# Shaping a minibinder against ribonuclease VapC

The target is an archaeal ribonuclease, VapC: MRFVDASVFVHAFLKPRRRLKPHEAEIKEAAKVIVRRIDGGEEVGLTVVQLAEIANILERYMPLEKALQVEKFLIYAPNVEVYGVDRRACAEALKVAEERGVGLSDAIAYVLMLQNNVEEIYSFDRDFDKLEGVRRLTSPTP

The starting binder is: MTERERELLEDRLGQAFLLRVKEIVKMRKAGVSRDELSDSDKRALSGYEAVRKEYAGKGISAFLQAIRKLAAAM

Folding the sequences together gives this model.
Amino acid sequence: MRFVDASVFVHAFLKPRRRLKPHEAEIKEAAKVIVRRIDGGEEVGLTVVQLAEIANILERYMPLEKALQVEKFLIYAPNVEVYGVDRRACAEALKVAEERGVGLSDAIAYVLMLQNNVEEIYSFDRDFDKLEGVRRLTSPTP
Amino acid sequence: MTERERELLEDRLGQAFLLRVKEIVKMRKAGVSRDELSDSDKRALSGYEAVRKEYAGKGISAFLQAIRKLAAAM
């Protein structure tokens, strides 16, 4: 099982406002491949923090009804685990964020990955490369 | 009941169905064999698996709509 962060859904679902450069188009296509695997039943996890990030971004940039369908899938699909986050996990994550120079939301995902013995995350956020014991993936692998 | 109210009820039935399947999947991961499931739980799991197989990779909206239809028929 792998974690997934908001960057995957942002790249997959948001329409570009300008012509994409070649590497930007590659990132968007890679994100769409990941979403298709999740839609197809690949088991993934995320925290309520990543769910809230996804919701806020999608609701800003697409019709509310369409954004809510993505959120409904993430909340209810049997192949998707949404992990709760308590204050203690946030405090642990803050220490990681300060030590590694990453944002609090990335550090919260990291703490929950370690607590649940998850080693891999689908993400286009290079800040995960600063976190020991997890591997950032930009494509599905065997 | 208004048509809007019927659509919301069917959506809620689909959500409840998915939560039920999620609990069955957790039981299976905890070591409950398929043969140990109730007949009702077996039918729910089989129905979900059929929809998942048919709608794999066809989009989240199509999947959710198929689930609504399945839940309403049960």

Every structure and binding outcome here comes from prediction, and none has been measured.

## The helices facing target Tyr76 and Pro78

Round 1 applies Q15F, R52K and I60L to the starting binder, our first working design. With these mutations, it may well bind far less avidly, so they are dropped. Originally, binder Gln15 rests against target Tyr76, binder Arg52 hydrogen-bonds to target Asn79 and the Asp39 backbone, and binder Ile60 meets target Asp39 and Phe73. The variant cannot be placed reliably, leaving the responsible mutation unknown.

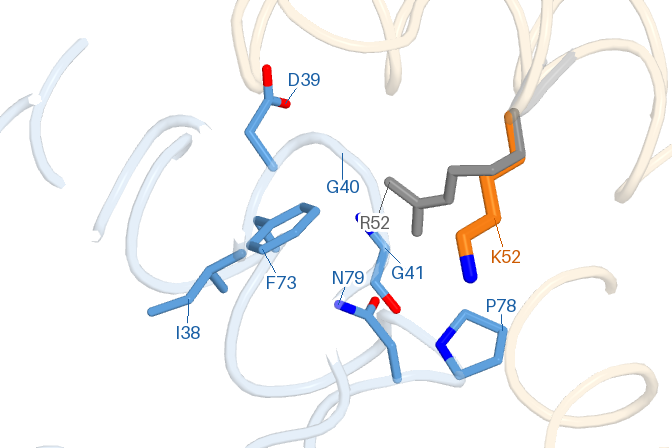
R52K laid onto the earlier pose near target Asp39 and Asn79, with the old side chain gray, the new one orange and target residues blue. Dashes in these pictures mark polar contacts in a single prediction; the text goes by what most predictions agree on, which may be fewer bonds.

In round 2, introducing Q15Y and Y48A is predicted to impair binding severely, and neither is kept. Binder Tyr48 normally lies against target Pro78, a contact alanine is probably too short to make, while position 15 again receives a bulky ring. No dependable structure emerges to separate these effects.

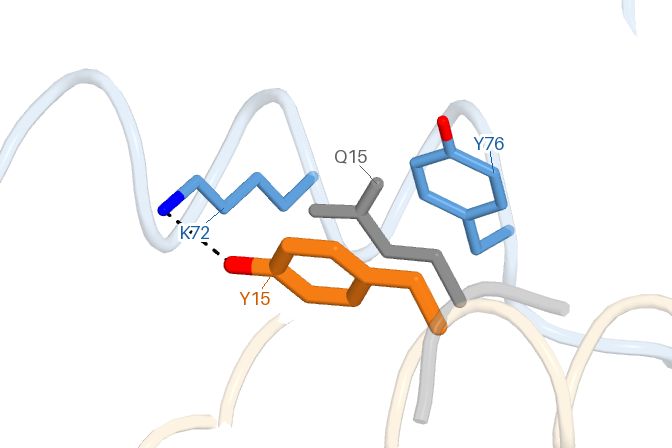
Q15Y beside target Lys72 and Tyr76.

## The loop beside target Asp39

Round 3 tries L18F and G57A. The variant's affinity is estimated to be lower than that of the working design, which stays. Binder Phe18 retains leucine's contacts with target Tyr76 and Pro78 and adds Ala77. Binder Ala57 touches target Arg36 but lacks glycine's backbone hydrogen bond to target Asp39, and binder Arg52 also loses its bond to that residue. Glycine's flexibility may help the loop fit here.

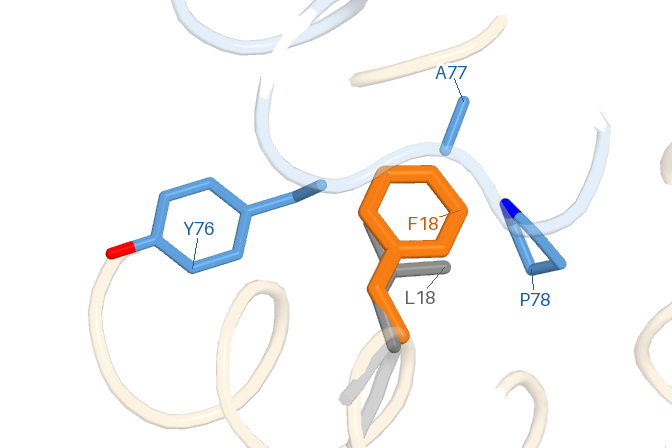
L18F beside target Tyr76, Ala77 and Pro78.

Round 4 brings G57H and I60Y. Relative to the working design, this variant is expected to bind worse and is set aside. Binder His57 keeps the backbone bond to target Asp39 and adds a bond to the target's Arg36 backbone, while binder Tyr60 newly reaches target Phe13 and Val70. However, binder Ser61 loses its hydrogen bond to target Gln69, perhaps because the larger side chains shift helix 3.

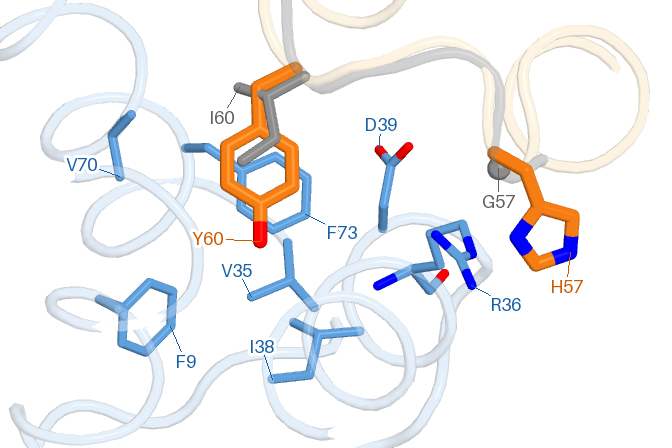
I60Y and G57H among target Arg36, Asp39, Val70 and Phe73.

## The target surface from Lys72 to Glu81

With D11E and F63V in round 5, the binder may well hold the target far less avidly, so both are discarded. Binder Asp11 normally forms a salt bridge with target Lys72, and binder Phe63 leans on target Phe73. Glutamate keeps the charge but lengthens the reach, and valine removes the aromatic ring. Either could matter, but the modelled complex is too uncertain to tell.

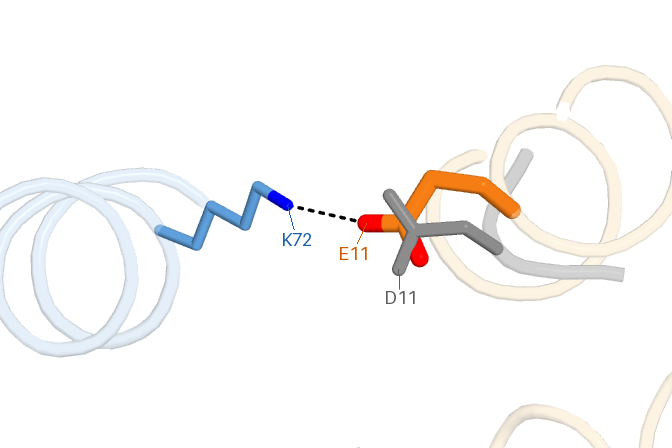
D11E beside target Lys72.

When introduced in round 6, K22L, V25M and I60R greatly impair predicted binding and are not retained. Leucine cannot reproduce binder Lys22's hydrogen bonds to the target backbone at Ile75 and Val80. Binder Arg60 would bring charge close to target Phe73, and methionine enlarges binder Val25, which only grazes target Pro78. Without a trustworthy pose, these remain possible causes.

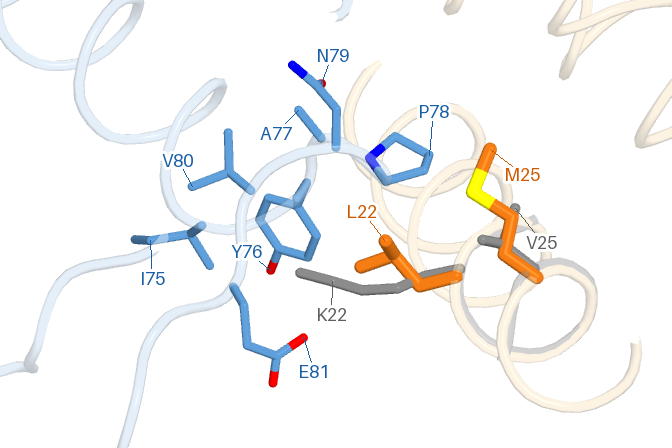
K22L and V25M laid onto the earlier pose near target Ile75, Pro78 and Val80.

Round 7 combines Q15N, K22R and R52I. Estimated affinity is higher, and this variant becomes the working design. Binder Asn15 touches target Lys72 as well as Tyr76. Binder Arg22 keeps lysine's contacts with target Pro78 and Val80, moves a backbone bond from target Ile75 to Ala77, and adds a salt bridge with target Glu81. Binder Ile52 gives up arginine's hydrogen bonds and touches only target Gly40, while binder Ile60 gains target Phe13. The salt bridge is a plausible contributor, though no mutation is tested alone.

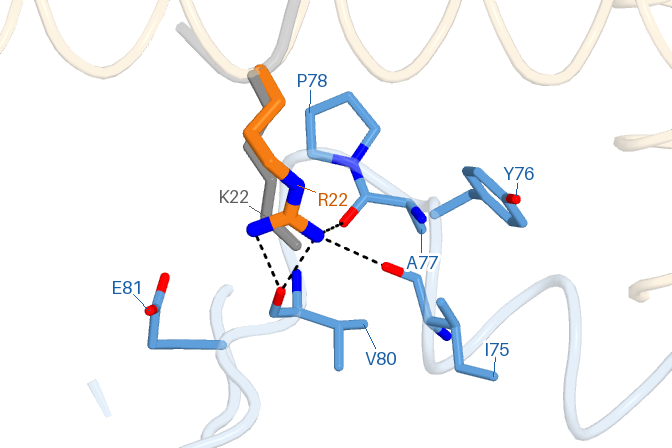
K22R beside target Ala77, Pro78, Val80 and Glu81.

Round 8 tests N15L, L18V and R22W. Relative to the working design, the variant probably binds far worse in the prediction, and it is dropped. It has no reliable placement, but tryptophan cannot preserve binder Arg22's salt bridge. Leucine also removes the polar group of binder Asn15, and valine shortens binder Leu18's reach toward target Tyr76 and Pro78.

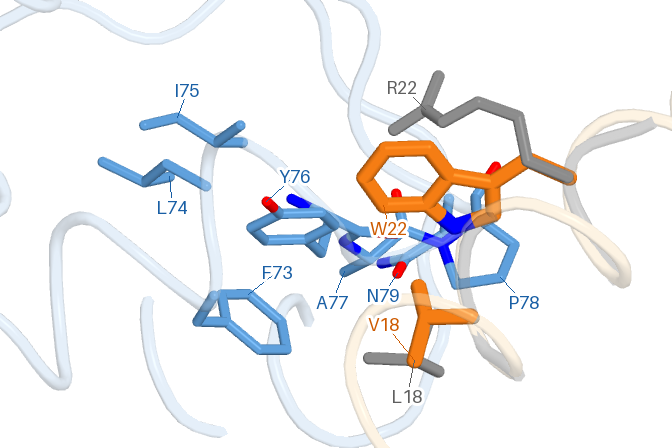
R22W and L18V laid onto the earlier pose near target Ile75, Tyr76 and Pro78.

## The loop and its neighbouring helices

With V25M and G59P in round 9, the binder is expected to bind far less avidly, and the working design stands. Binder Met25 makes fuller contact with target Pro78 than valine does, and binder Ile60 regains target Asp39. Yet binder positions 57 and 59 both lose their backbone bonds to that aspartate. Proline has no amide hydrogen to donate and restricts the backbone, so it plausibly disrupts the loop.

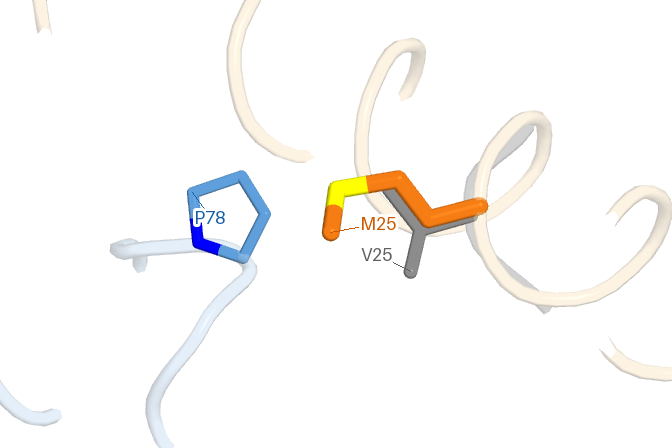
V25M beside target Pro78.

Introducing L19M, A56L and R68N in round 10 impairs computed binding, so none carries forward. Binder Met19 still meets target Tyr76, and binder Leu56 sits more firmly against target Gly40. Binder Asn68 removes a positive charge near target Lys72, which gains a hydrogen bond from binder Asn15. These apparent gains may be outweighed as binder Gly57 and Gly59 release target Asp39 and binder Ile60 leaves target Phe13.

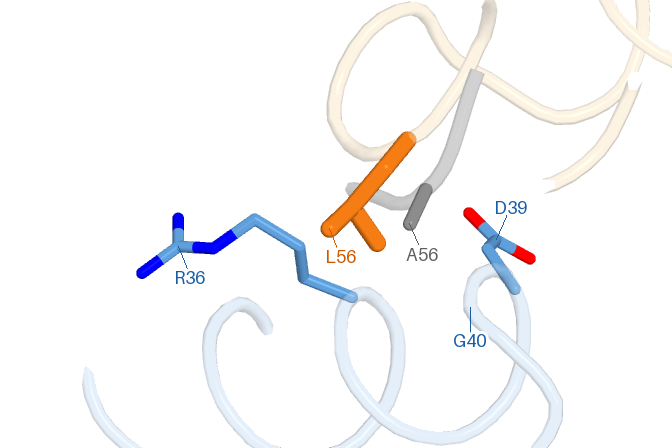
A56L beside target Arg36, Asp39 and Gly40.

In round 11, the affinity of the N15E, V21N and E23R variant is estimated to be close to that of the working design, which is retained. Binder Glu15 adds a salt bridge with target Lys72, but binder Arg12 now brings its positive charge near that lysine. Binder Asn21 largely loses valine's contact with target Pro78, and position 23 has no stable partner either way. Gains and losses may cancel.

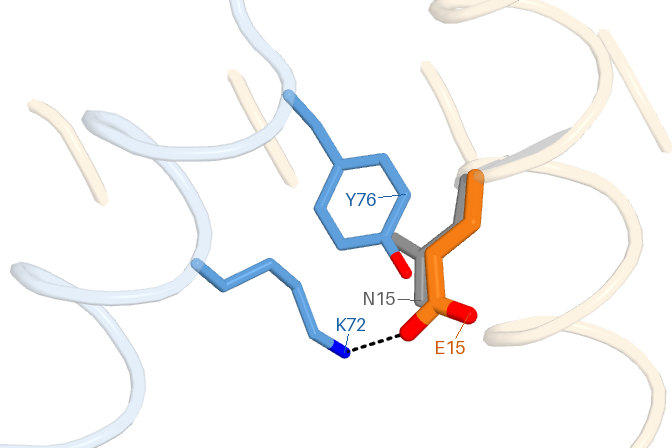
N15E beside target Lys72 and Tyr76.

Round 12 makes E54A and A56G. Relative to the working design, this variant is predicted to bind better, and it takes over. The contacts do not explain why: binder position 54 still makes no lasting contact, and position 56 still only brushes target Asp39 and Gly40. A more flexible loop, or less negative charge near an acidic patch, might contribute.

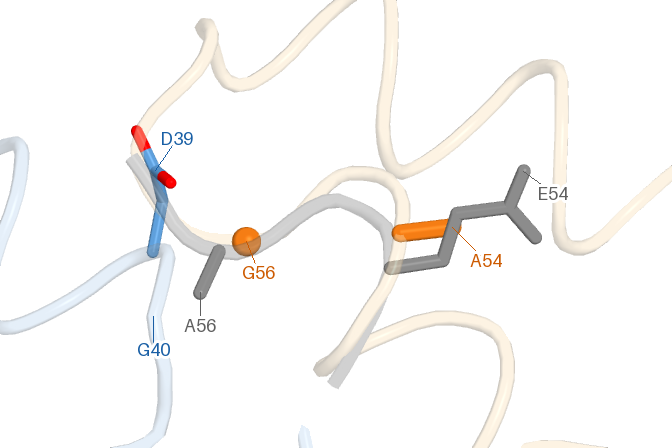
A56G and E54A with target Asp39 and Gly40.

## The contact face and its surroundings

With R22L and I52H in round 13, the binder may well bind far less avidly, and both are rejected. Leucine cannot supply binder Arg22's hydrogen bonds or its salt bridge with target Glu81, while histidine puts a polar ring where binder Ile52 meets target Gly40. The pose is unresolved, but the result echoes earlier variants lacking a positive charge at position 22.

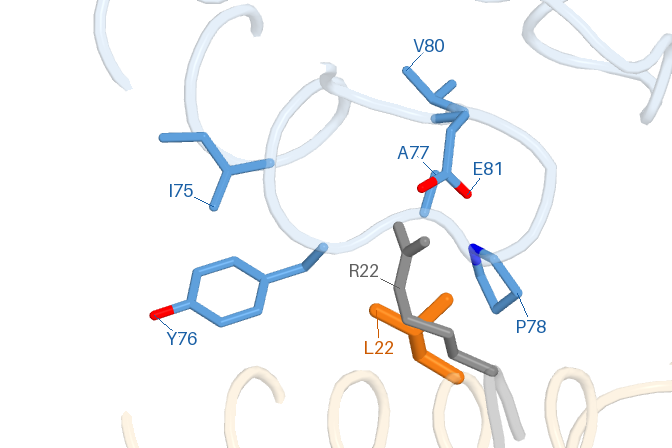
R22L beside target Ala77, Val80 and Glu81.

When introduced in round 14, M27K and D35S improve modelled binding, and both join the working design. Neither binder position, 27 in helix 1 or 35 in the following loop, steadily touches the target before or after, so contacts offer no explanation. Both mutations make the binder more positive, and an effect on overall charge or folding is conceivable.

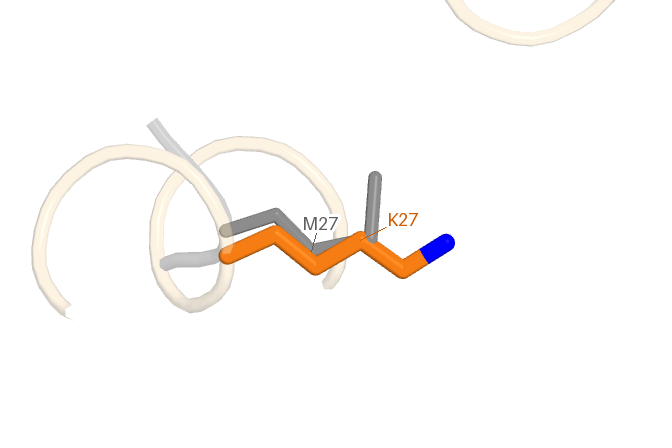
M27K, with no target residue close enough to draw.

Round 15 places Q65E and R68K in helix 3. Affinity is estimated to be about that of the working design, which remains unchanged. Binder position 65 stays out of regular contact. Binder Lys68 avoids arginine's close approach to the similarly charged target Lys72, but that relief brings no evident benefit in this pairing.

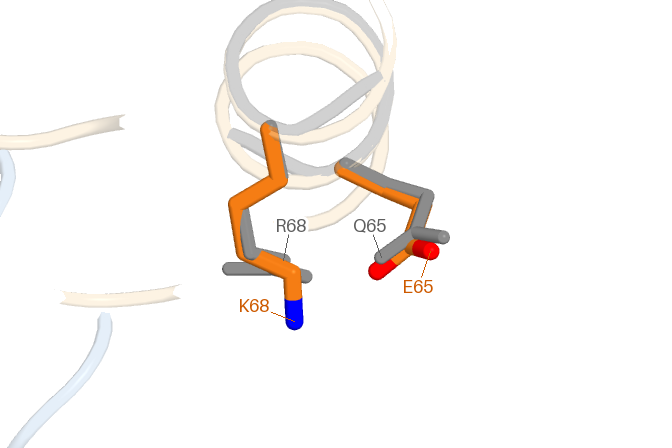
R68K and Q65E, with no target residue close enough to draw.

## The patches around target Gly40, Phe73 and Pro78

Round 16 pairs N15L with G56H. Relative to the working design, the variant is expected to bind far worse and is abandoned. Leucine replaces polar binder Asn15 beside target Lys72, and histidine adds bulk where binder Gly56 skims target Asp39 and Gly40. Lost polarity or a crowded loop could be responsible, but no convincing complex is available to check.

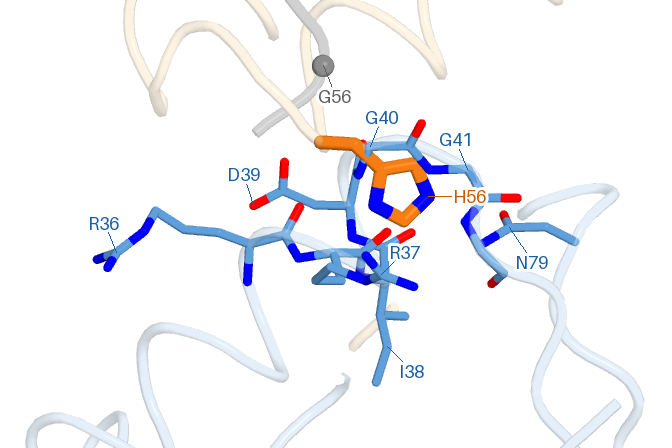
G56H laid onto the earlier pose near target Arg36, Asp39 and Gly40.

With L18A and Y55R in round 17, the binder may well bind far less avidly, so neither is adopted. Binder Arg55 forms a salt bridge and a hydrogen bond with target Asp39, which tyrosine hardly reaches, and binder Leu64 gains target Phe73. Meanwhile, binder Ala18 keeps target Tyr76 but loses Pro78, and binder Gly57 loses its bond to target Asp39. The new contacts apparently cannot make up for the old.

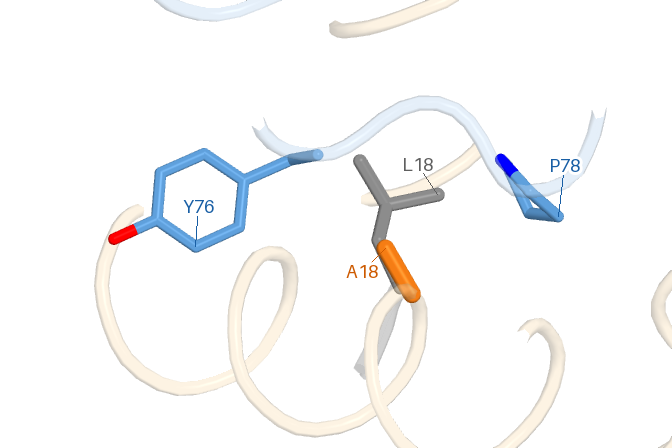
L18A beside target Tyr76 and Pro78.

Introducing K29R, I52R and I60F in round 18 is predicted to impair binding, and the working design is kept. Binder Arg29 preserves the salt bridge with target Glu43, and binder Arg52 recovers its original hydrogen bonds. Binder Phe60 adds target Phe9, Val35 and Asp39 to isoleucine's contacts, but binder Arg22 slips off target Pro78. Extra bulk on one side may disturb the fit on the other.

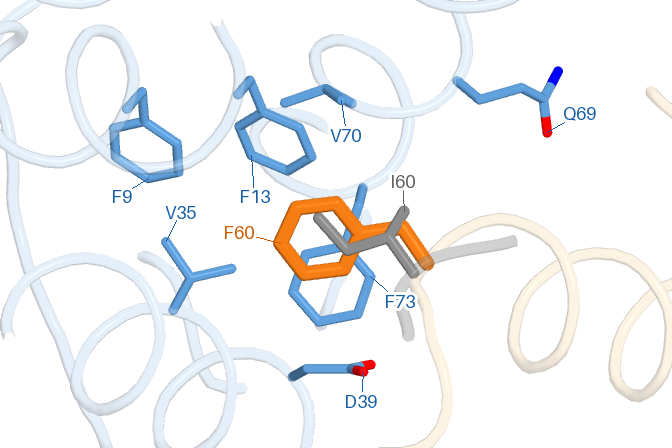
I60F among target Phe9, Phe13, Val35, Val70 and Phe73.

## What VapC asks of a binder

The best design overall carries Q15N, K22R, M27K, D35S, R52I, E54A and A56G, and it is predicted to bind far better than the start, with a confidently modelled interface.

Its sequence is: MTERERELLEDRLGNAFLLRVREIVKKRKAGVSRSELSDSDKRALSGYEAVIKAYGGKGISAFLQAIRKLAAAM

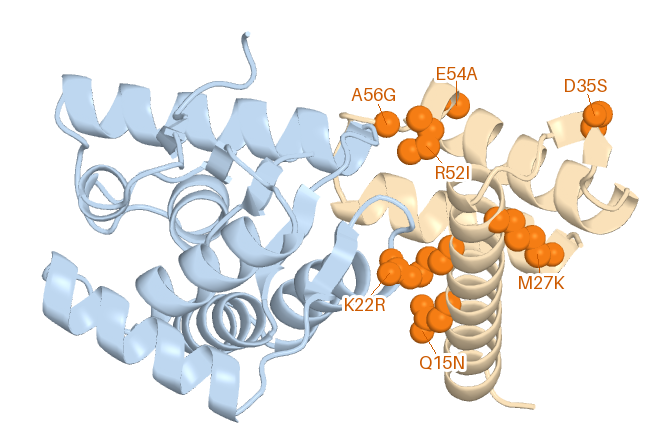
The whole final complex, with the target pale blue, the binder pale orange and side chains that differ from the start as orange spheres.

Because mutations always come in groups here, preferences at single positions are inferences. Along helix 1, the predictions favor a long, positive hydrogen-bond donor at binder position 22, where arginine reaches the target backbone and target Glu81. Binder Asp11 and Lys29 complement target Lys72 and Glu43. Binder Leu18, Leu19 and Val21, with Tyr48 from helix 2, provide hydrophobic cover for target Tyr76 and Pro78, while position 15 suits a modest polar side chain.

Beside target Asp39 and Gly40, the predictions favor isoleucine at binder position 52 and a glycine-rich loop whose residues 57 to 59 bond to the aspartate through their backbone. In helix 3, binder Ile60, Phe63 and Leu64 supply nonpolar contact around target Phe73, and binder Ser61 bonds to target Gln69.

The predictions disfavor variants with an uncharged residue at binder position 22, an aromatic residue or leucine at 15, added bulk or proline in the loop, or any of the tested replacements for Leu18 and Ile60. Extra contacts alone are a poor guide, particularly when they cost the loop its hold on target Asp39.